Variants of a minibinder against an Rpb7-like protein

The target was the RNA polymerase Rpb7-like N-terminal domain-containing protein from Aconoidasida.

Target sequence: MYFVIEEWKNVIIKPSQLGPRYQQYIEDMLRNSVEGQCSVKYGYVICVIRIIHSEPGRVQDGTGMIVVKVKYQAIVFKPFKDEF

Starting binder sequence: SRLVFRVSVQRPGELPRDVRFFPREPPGSAGLSESERIRLNADETIRSLRSLEEGDSVEVLEQSPNVLKLRLRNGNDWVNFTFRYRFEN

Computed backbone of the complex, before any changes:
Amino acid sequence: MYFVIEEWKNVIIKPSQLGPRYQQYIEDMLRNSVEGQCSVKYGYVICVIRIIHSEPGRVQDGTGMIVVKVKYQAIVFKPFKDEF
Amino acid sequence: SRLVFRVSVQRPGELPRDVRFFPREPPGSAGLSESERIRLNADETIRSLRSLEEGDSVEVLEQSPNVLKLRLRNGNDWVNFTFRYRFEN
């Protein structure tokens, strides 16, 4: 059974990626991190539909990387519960 | 044998990305031929995707014996899904 979910995810980016392609890079990193992953709660994430909201990035202590919290909408496949 | 499929997901201007799943077959699959089992799964996939909030935007681009290709539109964006079916022990 396929469902649409909304969830939050932290995306890690390098400071050099704050340029004009910032939003595209955030989306690519998000897709790479969640698509194809399985969770007990949602099953398999098939595809990210869109980013609903991204919070301002914050510098992660100790690494200098930038953490961006994003809210996204995705199609998931749940093969166990609610299947016939 | 077990019905499995692989989904390729493609966005405009990008190469397809493969995502592999192990689906559970719908009830009533017992006693069906392999082609009938694929068709039942493909039809349930179409119905399930069309039942989503954006279900009116699901277009069937191809449905052959072991391939289902769908397009989901969202405004000017689209995503193509290619489901390839096969059987495993």

All structures and outcomes here were predicted by a model rather than measured, and real binding may differ.

Predicted affinity rose over that of the starting binder after a change of R to Y at position 24. The arginine, in a binder loop, had rested against target E83, whereas the tyrosine lay against target F77, P79 and F80. An aromatic ring probably suited this nonpolar patch better than a flexible, charged side chain did. This variant became the running best.

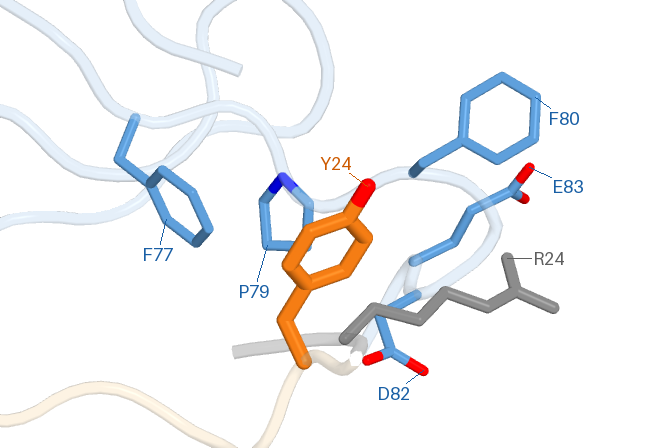
R to Y at binder position 24, with the old side chain in gray, the new one in orange and target residues, including F77, P79, F80 and E83, in blue. Throughout, dashed lines are the polar contacts of just the one model drawn; the text counts only contacts that most of the models share.

The variant with Y to D at position 24 was predicted to bind far less tightly than the running best. Aspartate still reached target P79 and F80 but lost F77. The likely cost was giving up the ring while placing a carboxylate against a greasy surface, and the tyrosine stayed.

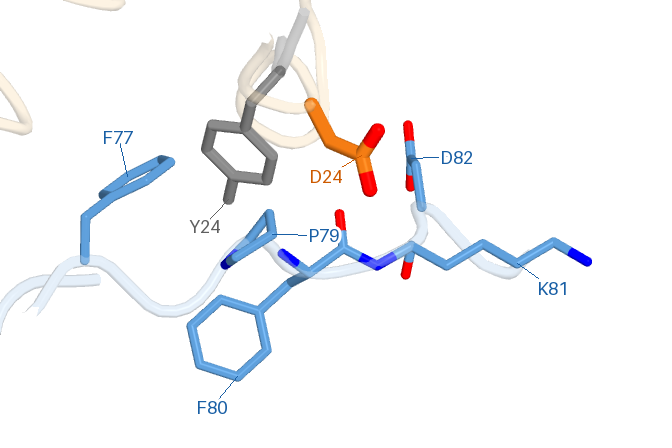
Y to D at binder position 24, near target F77, P79 and F80.

Changing R to D at position 17 and S to V at position 48 brought a large loss in modelled binding. Binder R17, on the second strand, had formed a hydrogen bond with target N32 and a salt bridge with E35, while S48, on the helix, had hydrogen-bonded to the backbone of target Y2. Aspartate might repel E35, and valine has no hydroxyl, but the variant could not be placed reliably on the target, so neither explanation could be checked.

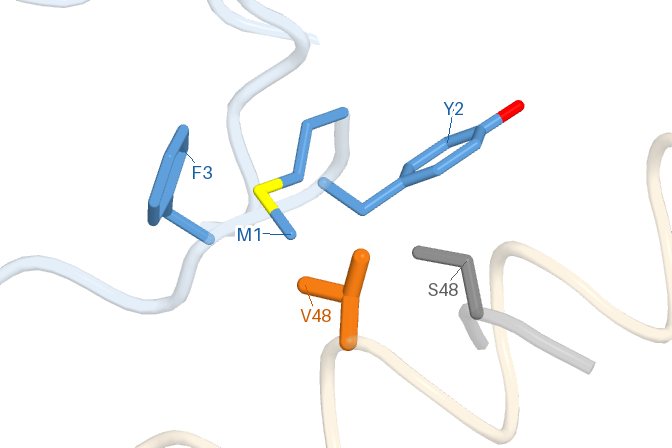
S to V at binder position 48, near target M1, Y2 and F3.

Swapping V to A at position 9 and R to D at position 20 left a weaker predicted binder. Binder V9, on the first strand, had sat against target C47, while alanine only grazed I46. Position 20 lost its faint contact with target Y44. Reduced nonpolar packing was a plausible cause, though the two changes were not separated.

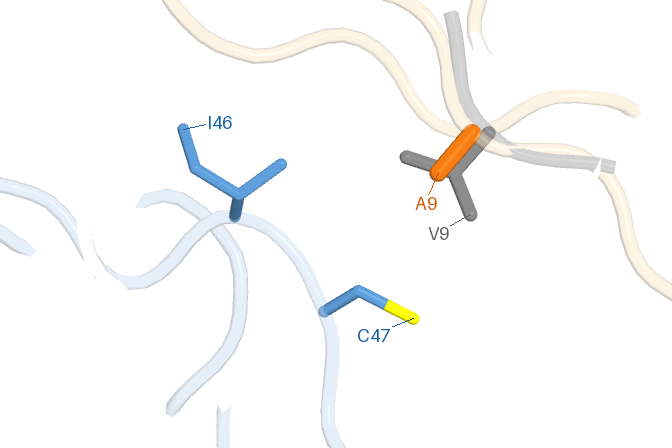
V to A at binder position 9, near target I46 and C47.

When F to E at position 21 and N to L at position 74 were introduced, computed binding improved. Position 21 had no stable contact in either the running best or the variant. On the fourth strand, N74 had only brushed target R50, whereas leucine packed against I49. Binder V7 also reached target I46, E54 traded its salt bridge with target R50 for contact with V4, and R20 gained a hydrogen bond to the backbone of target G36. The leucine's hydrophobic contact was an appealing explanation but was not tested alone. Both changes were carried forward.

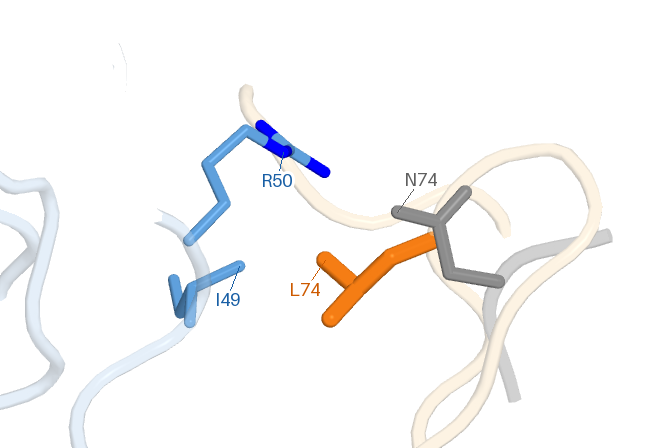
N to L at binder position 74, near target I49 and R50.

With Y to F at position 24 and S to F at position 48, predicted binding weakened. Binder F24 kept target F77 but lost P79. F48 spread over target Y2, F3, V4 and I75 at the expense of the serine's hydrogen bond. The binder shifted, gaining salt bridges to target R50 but losing contacts with I46 and G36, which suggested that the ring at position 48 was too bulky for the earlier fit.

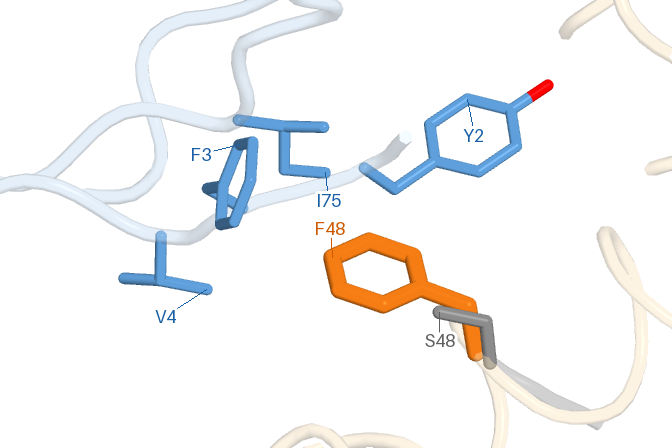
S to F at binder position 48, with the old binder laid onto the new pose, near target Y2, F3, V4 and I75.

Expected affinity fell below that of the running best after V to F at position 9 and E to K at position 44. Phenylalanine added target E35 and I46 to the valine's contact with C47, while binder position 44 made no lasting contact either way. Binder S48 and L52, however, lost their packing against target Y2 and I75, respectively. The larger ring may have disturbed the fit elsewhere, though the charge reversal could also have mattered.

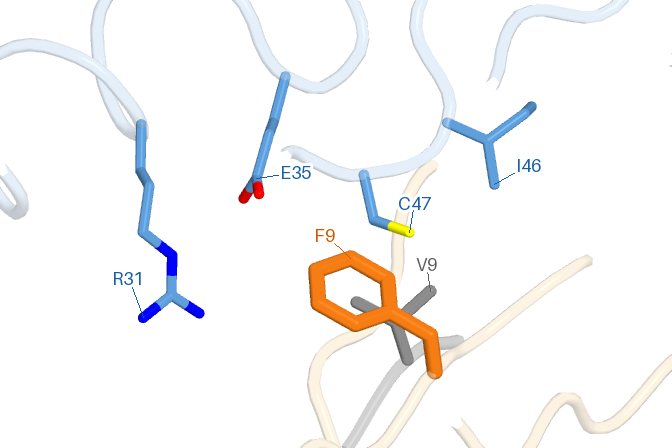
V to F at binder position 9, near target E35, I46 and C47.

The variant with R to A at position 20 and L to S at position 52 bound less tightly in the model. Alanine gave up the arginine's hydrogen bond to target G36 and its packing against Y44. Binder L52, in a loop, had covered target F3, V4 and I75, while serine scarcely reached V4. Either loss could have accounted for the decline.

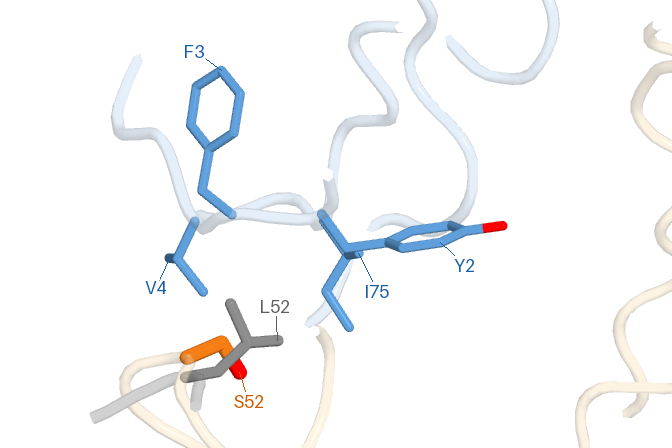
L to S at binder position 52, near target Y2, F3, V4 and I75.

Changing L to G at position 15 made little difference to predicted complex formation. Neither residue at this loop position engaged the target consistently, and the leucine was retained.

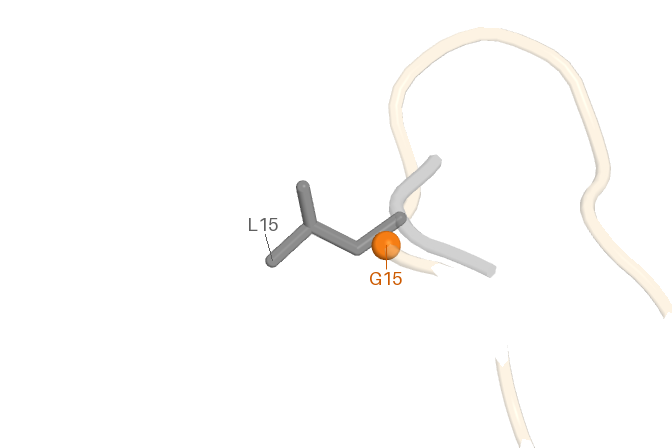
L to G at binder position 15, with no target residue close enough to be drawn.

Swapping R to K at position 20 and T to L at position 45 gave a weaker binder by prediction. Lysine kept the hydrogen bond to target G36 but lost Y44, and leucine, on the helix, touched target Y2 as threonine had. The binder shifted, with L49 leaving target Y2 and L52 leaving F3 and I75. Crowding by the larger residue at position 45 was one possible reason.

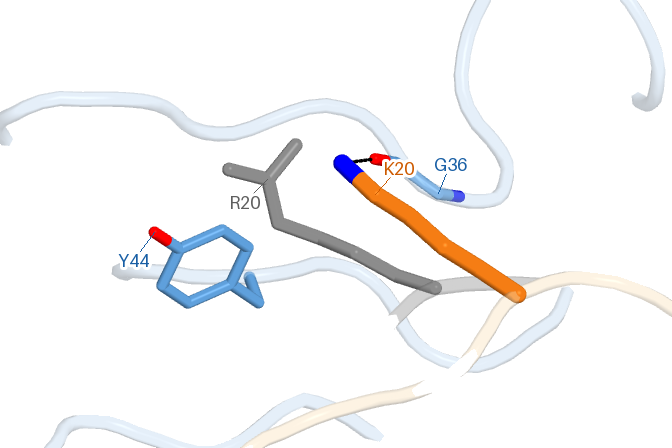
R to K at binder position 20, near target G36 and Y44.

When R to K at position 11 and Y to W at position 24 were introduced, modelled binding stayed about the same. Lysine, in a loop, replaced the arginine's salt bridge to target E35 with one to E27, kept the hydrogen bond to the V48 backbone and added one to I49, while remaining near the like charge of R31. Tryptophan added target F80. Lost packing at binder S48 and L52 may have offset these gains, and neither change was kept.

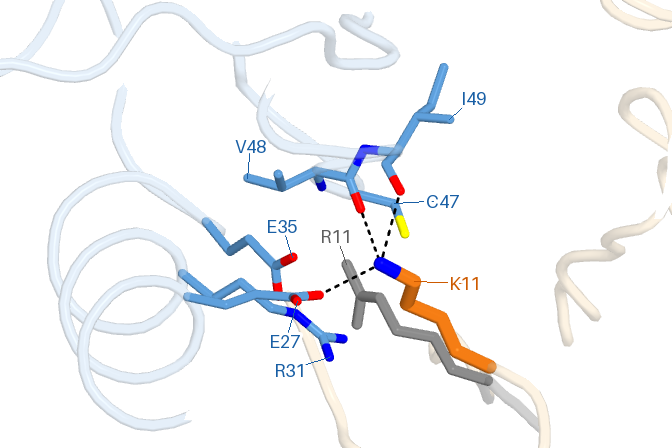
R to K at binder position 11, near target E27, R31, E35, V48 and I49.

With Y to W at position 24 alone, predicted binding held steady. Tryptophan lay against target F77 and P79 just as tyrosine did, so the larger ring apparently offered nothing extra. The running best kept its tyrosine.

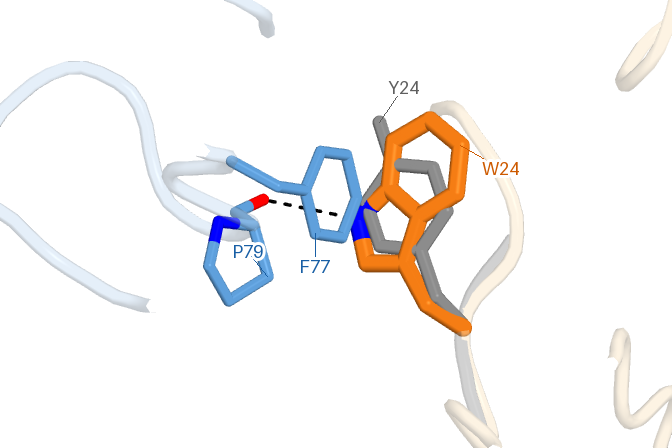
Y to W at binder position 24, near target F77 and P79.

Computed affinity decreased following Y to F at position 24 and P to V at position 27. Phenylalanine preserved the contacts with target F77 and P79, and valine reached target D82 where proline had made no stable contact. Binder F83 lost target Y2, and E54 lost V4. Removing the proline may have loosened the loop, or the tyrosine hydroxyl may have mattered, but the contacts did not settle it.

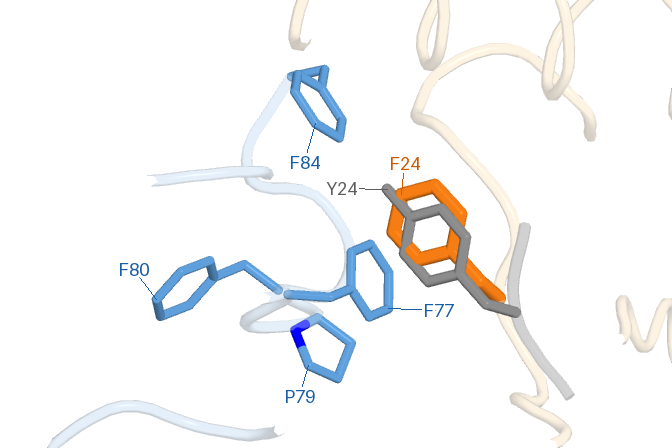
Y to F at binder position 24, near target F77, P79, F80 and F84.

The variant with F to T at position 5 and R to L at position 20 was expected to bind about as tightly as the running best. Threonine, on the first strand, lost the phenylalanine's contact with target F77. Leucine gave up the arginine's hydrogen bond but packed against target G36, Y44 and I46. A loss and a gain may have cancelled, and neither change was carried forward.

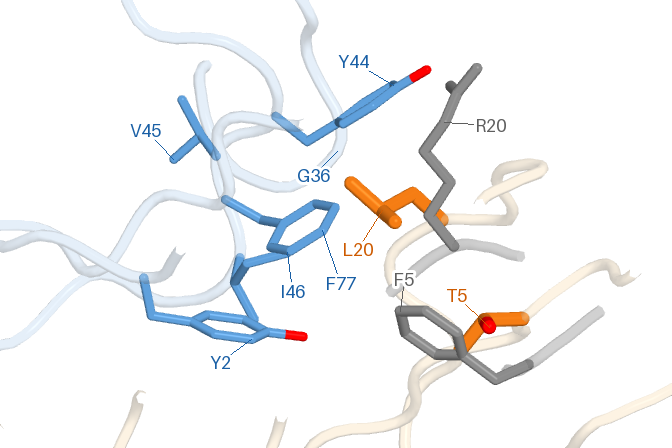
R to L at binder position 20 and F to T at position 5, near target Y2, G36, Y44, I46 and F77.

Changing R to M at position 20 and E to M at position 44 had no clear consequence for modelled binding. Binder M20 lay against target Y44 and I46, and binder M44 reached target F84 where glutamate had lacked a partner. The arginine's hydrogen bond again seemed replaceable by nonpolar contact, but the running best stood.

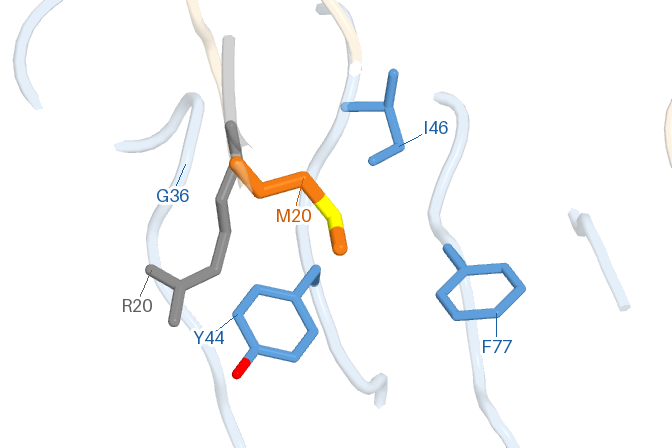
R to M at binder position 20, near target G36, Y44 and I46.

Swapping R to H at position 17 and E to Y at position 44 left a binder predicted to be about as good. Histidine made a hydrogen bond to target E35 in place of the arginine's salt bridge and its bond to N32, which suggested that a neutral polar partner could serve here. The tyrosine, like the glutamate, found no regular contact. Neither change was kept.

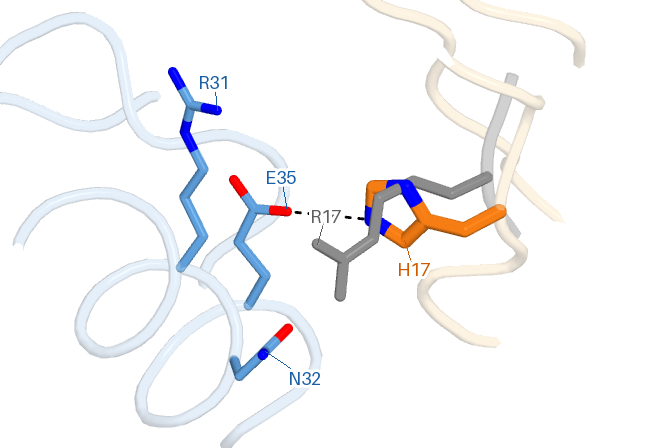
R to H at binder position 17, near target R31, N32 and E35.

When R to V at position 20 and G to I at position 55 were introduced, predicted binding improved. Valine, which favors strands, exchanged the arginine's hydrogen bond for packing across target G36, Y44 and I46. Isoleucine, at a loop position that had held no stable contact, reached target I75, as did binder F81, while L52 moved from I75 to Y2. Broader hydrophobic coverage probably helped, though neither change was isolated. Both were kept.

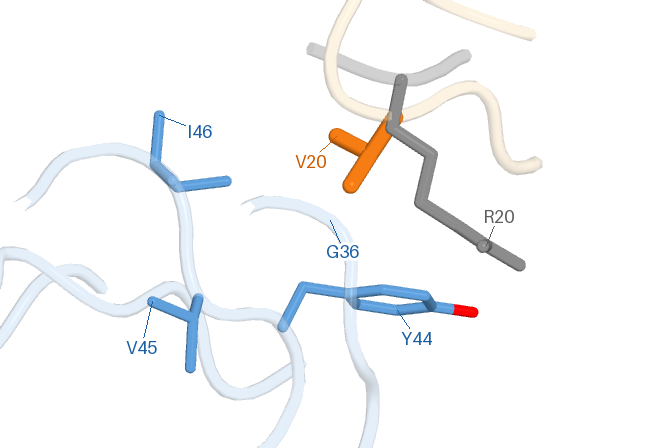
R to V at binder position 20, near target G36, Y44, V45 and I46.

That variant was the best overall and was predicted to bind far better than the start, with a confidently modelled interface. It carried R to V at position 20, F to E at 21, R to Y at 24, G to I at 55 and N to L at 74.

Final binder sequence: SRLVFRVSVQRPGELPRDVVEFPYEPPGSAGLSESERIRLNADETIRSLRSLEEIDSVEVLEQSPNVLKLRLRLGNDWVNFTFRYRFEN

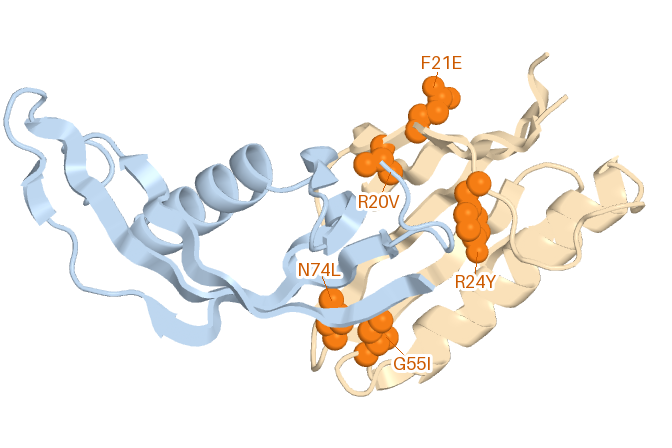
The whole final complex, with the target in pale blue, the binder in pale orange and side chains that differ from the start as orange spheres.

Taken together, the predictions favored hydrophobic cover for the target's strands. Binder V9, V19, V20, V79 and F81 lay over target Y44, I46 and C47, with L74 against I49 and I55 against I75. Binder T45, L49, L52 and F83 gathered around target Y2, whose backbone took a hydrogen bond from the small S48. At binder position 24, the model preferred tyrosine or tryptophan against target F77 and P79. The polar contacts paired binder R11 and R17 with target E35, and binder E14 with target R31, with lysine at 11 and histidine at 17 apparently tolerated.

The predictions argued most clearly against aspartate at binder position 24. Less certainly, because these changes came in pairs, they disfavored an acid at 17, alanine or phenylalanine at 9, phenylalanine at 24, bulkier residues at 45 and 48, serine at 52 and loss of the proline at 27. Extra local contact did not by itself improve predicted binding, and the favored side chains added nonpolar packing while leaving the rest of the interface largely in place.